Side-chain replacements in a minibinder for a Brix domain protein

The target is the probable Brix domain-containing ribosomal biogenesis protein from Methanohalophilus.

Target sequence: MLISSSRSPSPPTRTLCKYLASFFNCEYVTRGKSGLEDILYGMDAETLLIVGQYHGNPASMTFLDSEGQQQLSIWMNVVFYDKPKKSSSKDSMPSIKGSGKLAGFLADLLPEGNNNSRCSIQVADDLMSFYCNGNNLFNLKIKGFKTTDD

Starting binder sequence: SLGFSEEDMEEALERKARQMEDDPVQRRYMRALFIQHAEAMAEAGGEAGRREVDLMIIEETEEVNEELDRMGIEIFDPDVMLLALKRVLAELQ

Predicted starting complex, target first:
Amino acid sequence: MLISSSRSPSPPTRTLCKYLASFFNCEYVTRGKSGLEDILYGMDAETLLIVGQYHGNPASMTFLDSEGQQQLSIWMNVVFYDKPKKSSSKDSMPSIKGSGKLAGFLADLLPEGNNNSRCSIQVADDLMSFYCNGNNLFNLKIKGFKTTDD
Amino acid sequence: SLGFSEEDMEEALERKARQMEDDPVQRRYMRALFIQHAEAMAEAGGEAGRREVDLMIIEETEEVNEELDRMGIEIFDPDVMLLALKRVLAELQ
């Protein structure tokens, strides 16, 4: 998975991209003046995650396939509590926990997590909570989500 | 005829918008943005003109988002919307 953002990302939007890249152990690529089509053309990953913003605050996450087709879109607010610790990022993927619709969609889009990971994401349809070593680092308060499979 | 009829274009746009958006208000705004994009691209002069169309669509999507937010409806990411409009335009050509 590759992570990028809308053009001219605000500081909290950039922070969320960096935190997500750390959690998913993937690359965050800055946009500059490139269009999304240029990023898609040059990427090796099967999924592109775009973090969008509204009035300078992170507001959306959109998962695109390698052809640029939207697979999952999430609208949310972010609350930051703490920073990820460097030593916890050596695992390839966090464990994704939860039994709702959103948890299922994320599990289908993302590689299966490692049971030895010290980081996890608790996913409900109204809340995603990001943990390392039992510490809640940040939350996404989910306003809505959709898939192309609806 | 001399190309797509207005009715054929609206039906194609409605079909594509339905694949991407479930909300009827979002679909209506997406159709309006596509028409603006297609018309502006038809008049764009070279690479610089196409870049100006991109910036225009980003700004228009931001204005649409103000209305969606006022209605309590999920907003569009302007860059993702622009990518979607480009893909629809490519399919209709």

Every structure and outcome here reflects how a prediction model sees the interface, and none comes from a laboratory measurement.

1. Problem: The starting binder is our first reference, the design to beat. What does E66F, in its third helix, do? Solution: Predicted affinity falls sharply. The binder's E66 hydrogen bonds to target Y54 and H55 and rests against the Y54 ring, whereas the F66 variant cannot be placed on the target with confidence. A phenylalanine side chain forms no such hydrogen bonds, which may explain the loss.

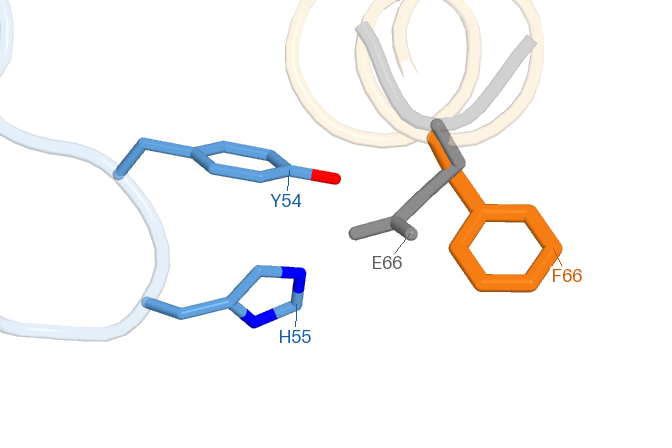
E66F beside target Y54 and H55, with the old side chain in gray, the new one in orange and target residues in blue. Dashes in these pictures mark polar contacts in a single prediction; the text goes by what most predictions agree on, which may be fewer bonds.

2. Problem: How does the binder fare with V80N, in its fourth helix? Solution: It is predicted to bind far more weakly. V80 nestles against target I50, T62 and Q70, and with asparagine there, no reliable complex emerges. The likely cost is putting an amide, which needs hydrogen-bond partners, where a nonpolar side chain fitted.

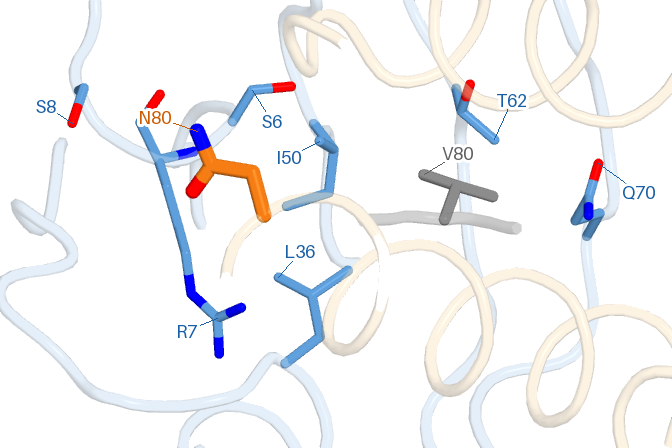
V80N, overlaid on the reference's pose, with nearby target residues including I50, T62 and Q70.

3. Problem: What follows from D69P, in the binder's third helix? Solution: This variant comes out far behind in the prediction. D69 both touches and hydrogen bonds to target Y54, while the proline version has no dependable binding position. Proline removes that bonding group and tends to bend or break helices, and either effect could be responsible.

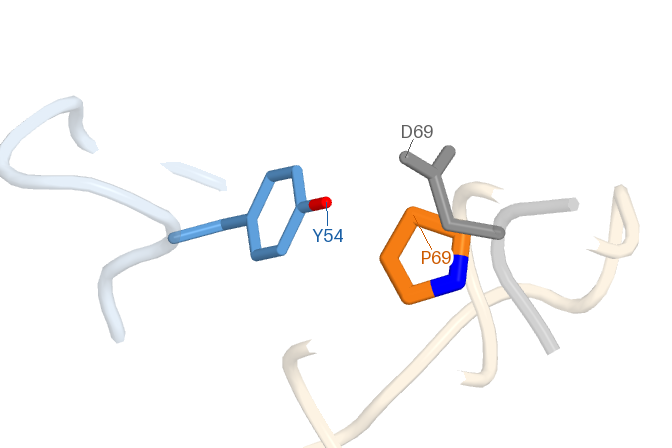
D69P next to target Y54.

4. Problem: Does E21W, in the loop after the binder's first helix, change the picture? Solution: Predicted affinity drops steeply. E21 forms a salt bridge with target K146, and with tryptophan in its place the docking becomes uncertain. The missing charge may matter, or the large ring may be hard to accommodate; this variant cannot separate the two.

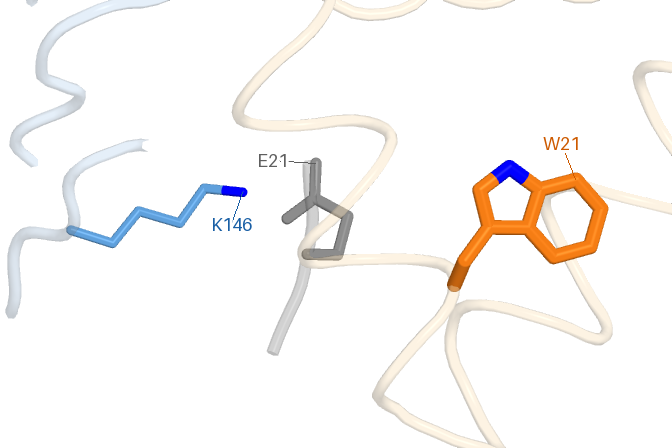
E21W, superimposed on the reference's pose, near target K146.

5. Problem: What is the effect of A84Q, in the binder's fourth helix? Solution: The variant is predicted to bind much more tightly and becomes the reference. A84 only grazes target Q70, but glutamine reaches far enough to hydrogen bond to the backbone of target G68. Elsewhere, binder D79 gains contact with target S6, and binder R87 loses its hydrogen bond to target Q69. The new backbone bond plausibly helps fasten the helix to this target loop.

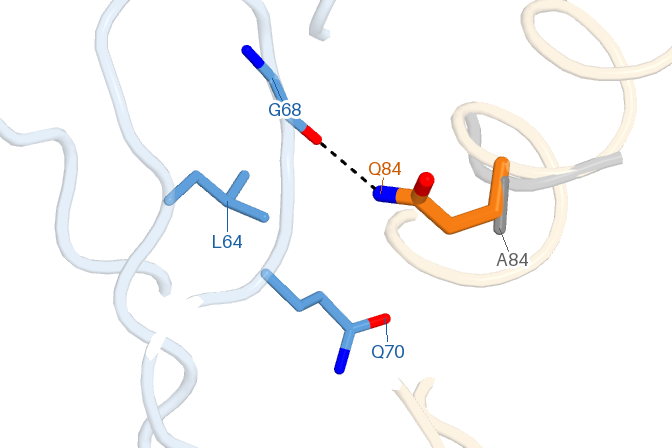
A84Q among target L64, G68 and Q70.

6. Problem: With Q84 in place, what does N65Q do in the binder's third helix? Solution: It comes out well behind the reference in the prediction. N65 makes only glancing contact with target Y54, yet lengthening it by one methylene group leaves no convincing bound arrangement. The contacts do not explain so large a loss.

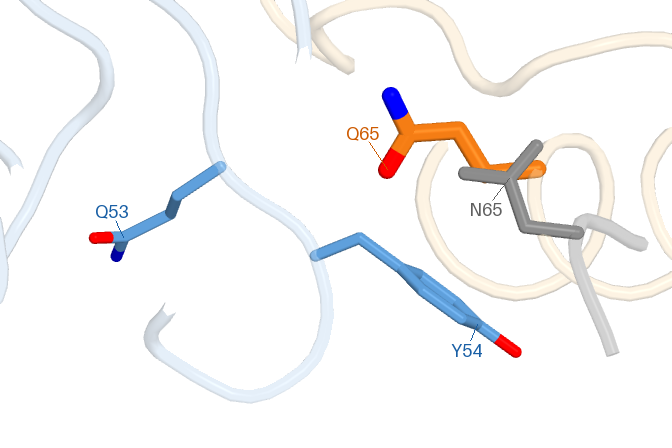
N65Q alongside target Q53 and Y54.

7. Problem: How does D79P, early in the binder's fourth helix, compare? Solution: Predicted binding is far weaker. D79 forms salt bridges with target R7 and R31, hydrogen bonds to the R7 backbone, and lies against target S6, R7 and L36. With proline, the binder's placement is unresolved. A short acidic side chain seems well matched to this positively charged patch, and proline supplies neither the charge nor the side-chain hydrogen bond.

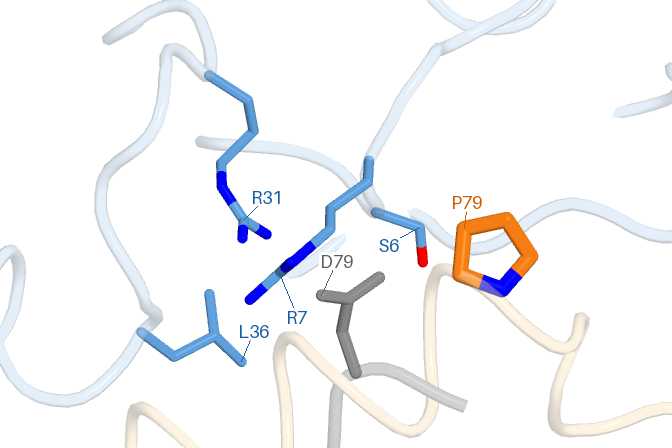
D79P, laid over the reference's pose, with target S6, R7, R31 and L36.

8. Problem: Back in the binder's third helix, what happens with E66R? Solution: Predicted affinity falls. Arginine merely brushes target Y54, giving up glutamate's hydrogen bonds to Y54 and H55. Target K146 also loses a salt bridge with binder D22 while gaining a backbone hydrogen bond with binder M20, and binder R87 settles against target Q69. Arginine's side chain donates hydrogen bonds where glutamate's accepts them, which suggests that being polar is not enough here.

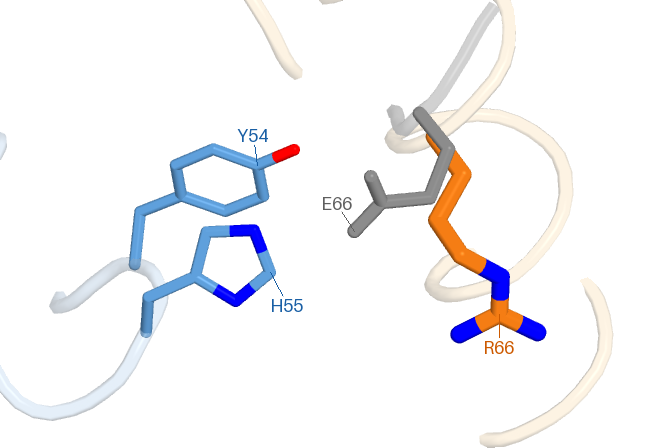
E66R close to target Y54 and H55.

9. Problem: And what of E66Y, at the same binder position? Solution: The prediction puts it far behind the reference. Tyrosine hardly meets target Y54 and keeps neither of glutamate's hydrogen bonds. Target K146 again parts from binder D22, this time gaining a backbone hydrogen bond with binder M20 and a salt bridge with binder E21. Taken together, phenylalanine, arginine and tyrosine suggest that the site prefers glutamate's carboxylate and reach.

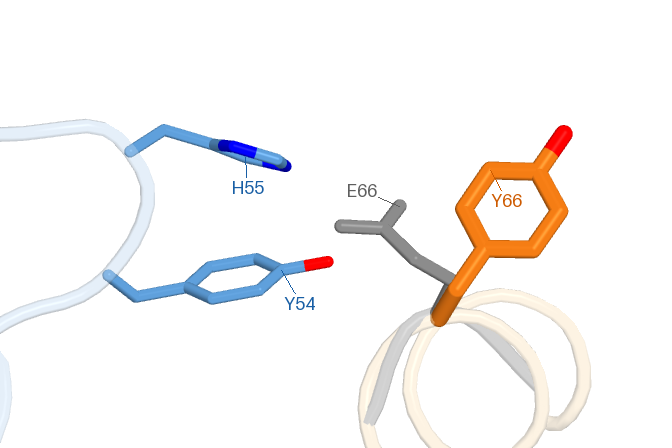
E66Y with target Y54 and H55.

10. Problem: Where does V80L, in the binder's fourth helix, leave the design? Solution: It is predicted to bind much more weakly. Valine's fit against target I50, T62 and Q70 gives way to a complex that cannot be modelled with confidence. Leucine is also nonpolar, but it is larger and, like asparagine, branches farther from the backbone. Both replacements therefore point to a need for valine's compact shape.

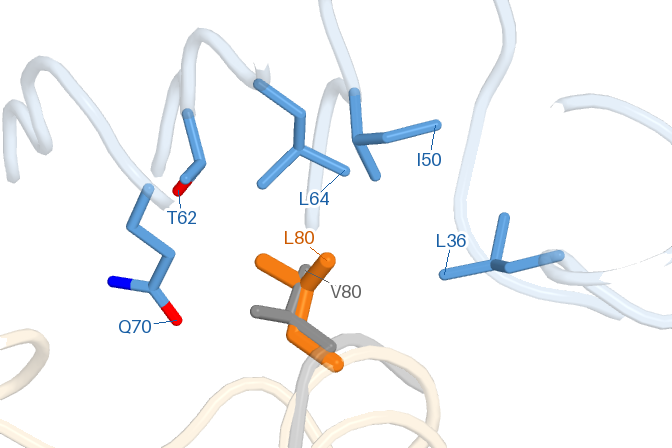
V80L amid target L36, I50, T62, L64 and Q70.

11. Problem: What comes of M20L, in the binder's first helix? Solution: Predicted affinity is essentially unchanged, and the reference keeps methionine. Both side chains lean on target Q70, so this contact appears to accept either of two similarly sized nonpolar residues.

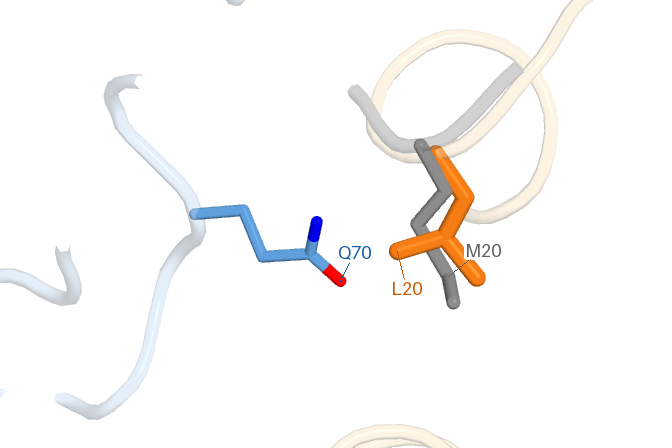
M20L beside target Q70.

12. Problem: How does the design respond to Y29A, in the binder's second helix? Solution: The variant comes out about level in the prediction and is not carried forward. Neither tyrosine nor alanine makes lasting contact with the target, which probably explains why removing a whole ring matters so little.

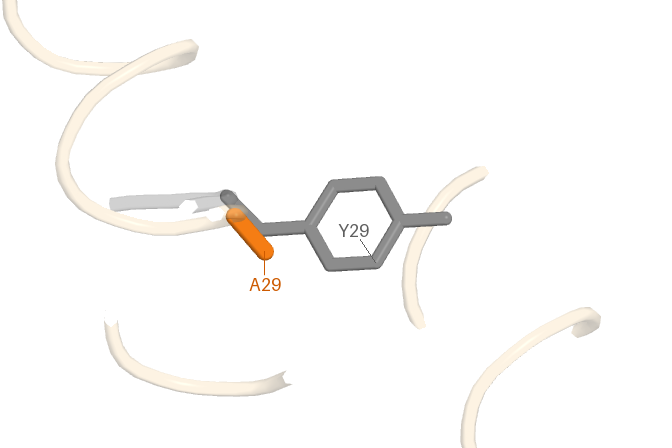
Y29A, with no target residue near enough to be drawn.

13. Problem: What does E74L do in the loop between the binder's third and fourth helices? Solution: Predicted affinity rises, making this variant, which also carries Q84, the reference. Both glutamate and leucine lie against target W75, so the partner stays the same. The gain presumably comes from offering the tryptophan ring a nonpolar surface in place of a charged group that prefers water.

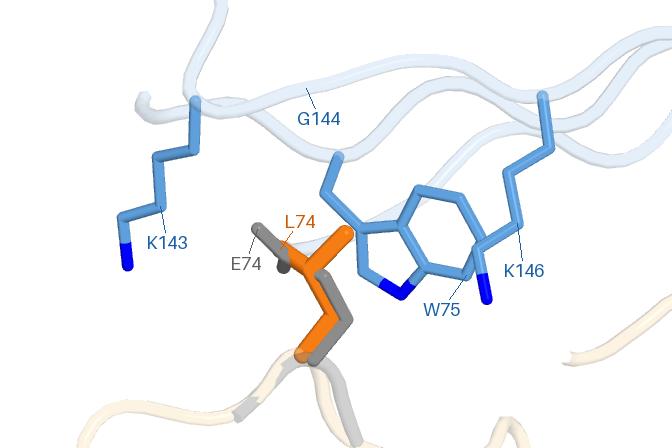
E74L near target W75, K143, G144 and K146.

14. Problem: How does R87L, in the binder's fourth helix, turn out? Solution: It comes out ahead in the prediction, and L87 joins Q84 and L74 in the reference. Arginine hydrogen bonds to the backbone of target E67 and sits against target G68; leucine keeps only the G68 contact. Meanwhile, binder K16 and Q19 gain hydrogen bonds to target Q69. A shorter, uncharged side chain may let the first helix engage this target loop, so the benefit could be partly indirect.

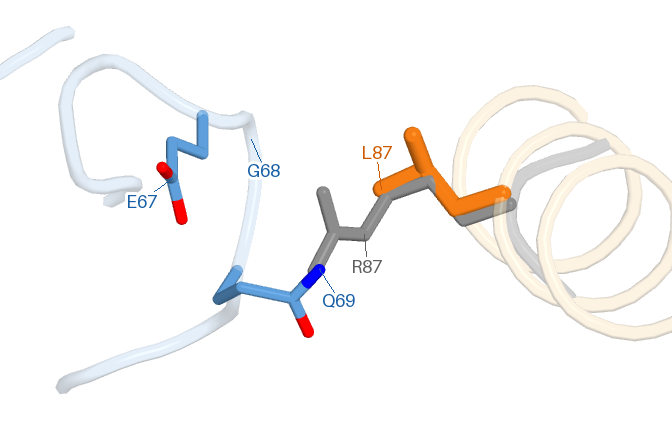
R87L next to target E67, G68 and Q69.

15. Problem: What is the result of I73E, in the binder loop that holds L74? Solution: Predicted binding stays about the same, so the reference retains isoleucine. Neither residue touches the target consistently. The salt bridge between binder D22 and target K146 disappears without evident cost, suggesting that this design depends little on it.

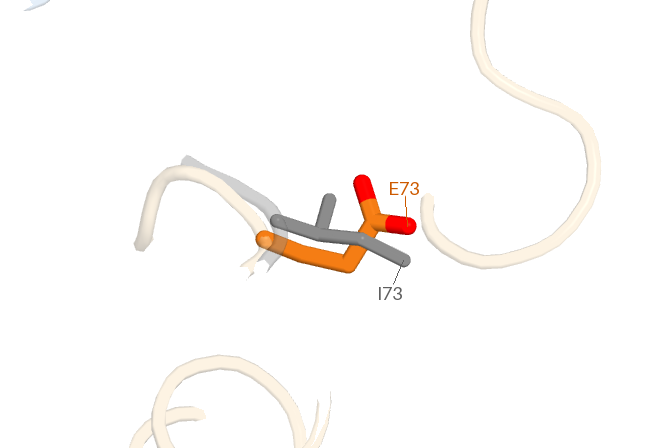
I73E, with no target residue within drawing range.

The best design of the series combines A84Q, E74L and R87L. It is predicted to bind far more tightly than the start, and its interface is modelled with confidence.

Final binder sequence: SLGFSEEDMEEALERKARQMEDDPVQRRYMRALFIQHAEAMAEAGGEAGRREVDLMIIEETEEVNEELDRMGILIFDPDVMLLQLKLVLAELQ

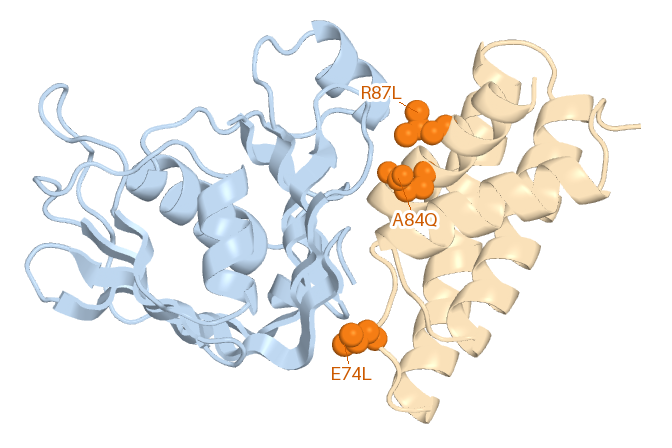
The whole final complex, with the target in pale blue, the binder in pale orange and the side chains changed by A84Q, E74L and R87L as orange spheres.

So what does this target want from a binder? The predictions favor an interface carried by the binder's fourth helix, its third helix and the loop between them. On the fourth helix, they favor acidic D79 facing target R7 and R31, compact V80 against target I50 and T62, Q84 reaching the backbone of target G68, and leucine over arginine at 87. Binder L83 also rests on target L36, E37 and L40, and binder K86 pairs with target E37, though no variant tests either.

On the third helix, the predictions favor E66 and D69 as hydrogen-bond partners for target Y54, with E66 also engaging target H55. In the loop, they prefer nonpolar L74 against target W75. Binder positions 20, 29 and 73 tolerate the replacements tried. The binder changes to avoid, by these predictions, are proline at 69 or 79, an aromatic residue or arginine at 66, a polar or larger side chain at 80, tryptophan at 21 and glutamine at 65.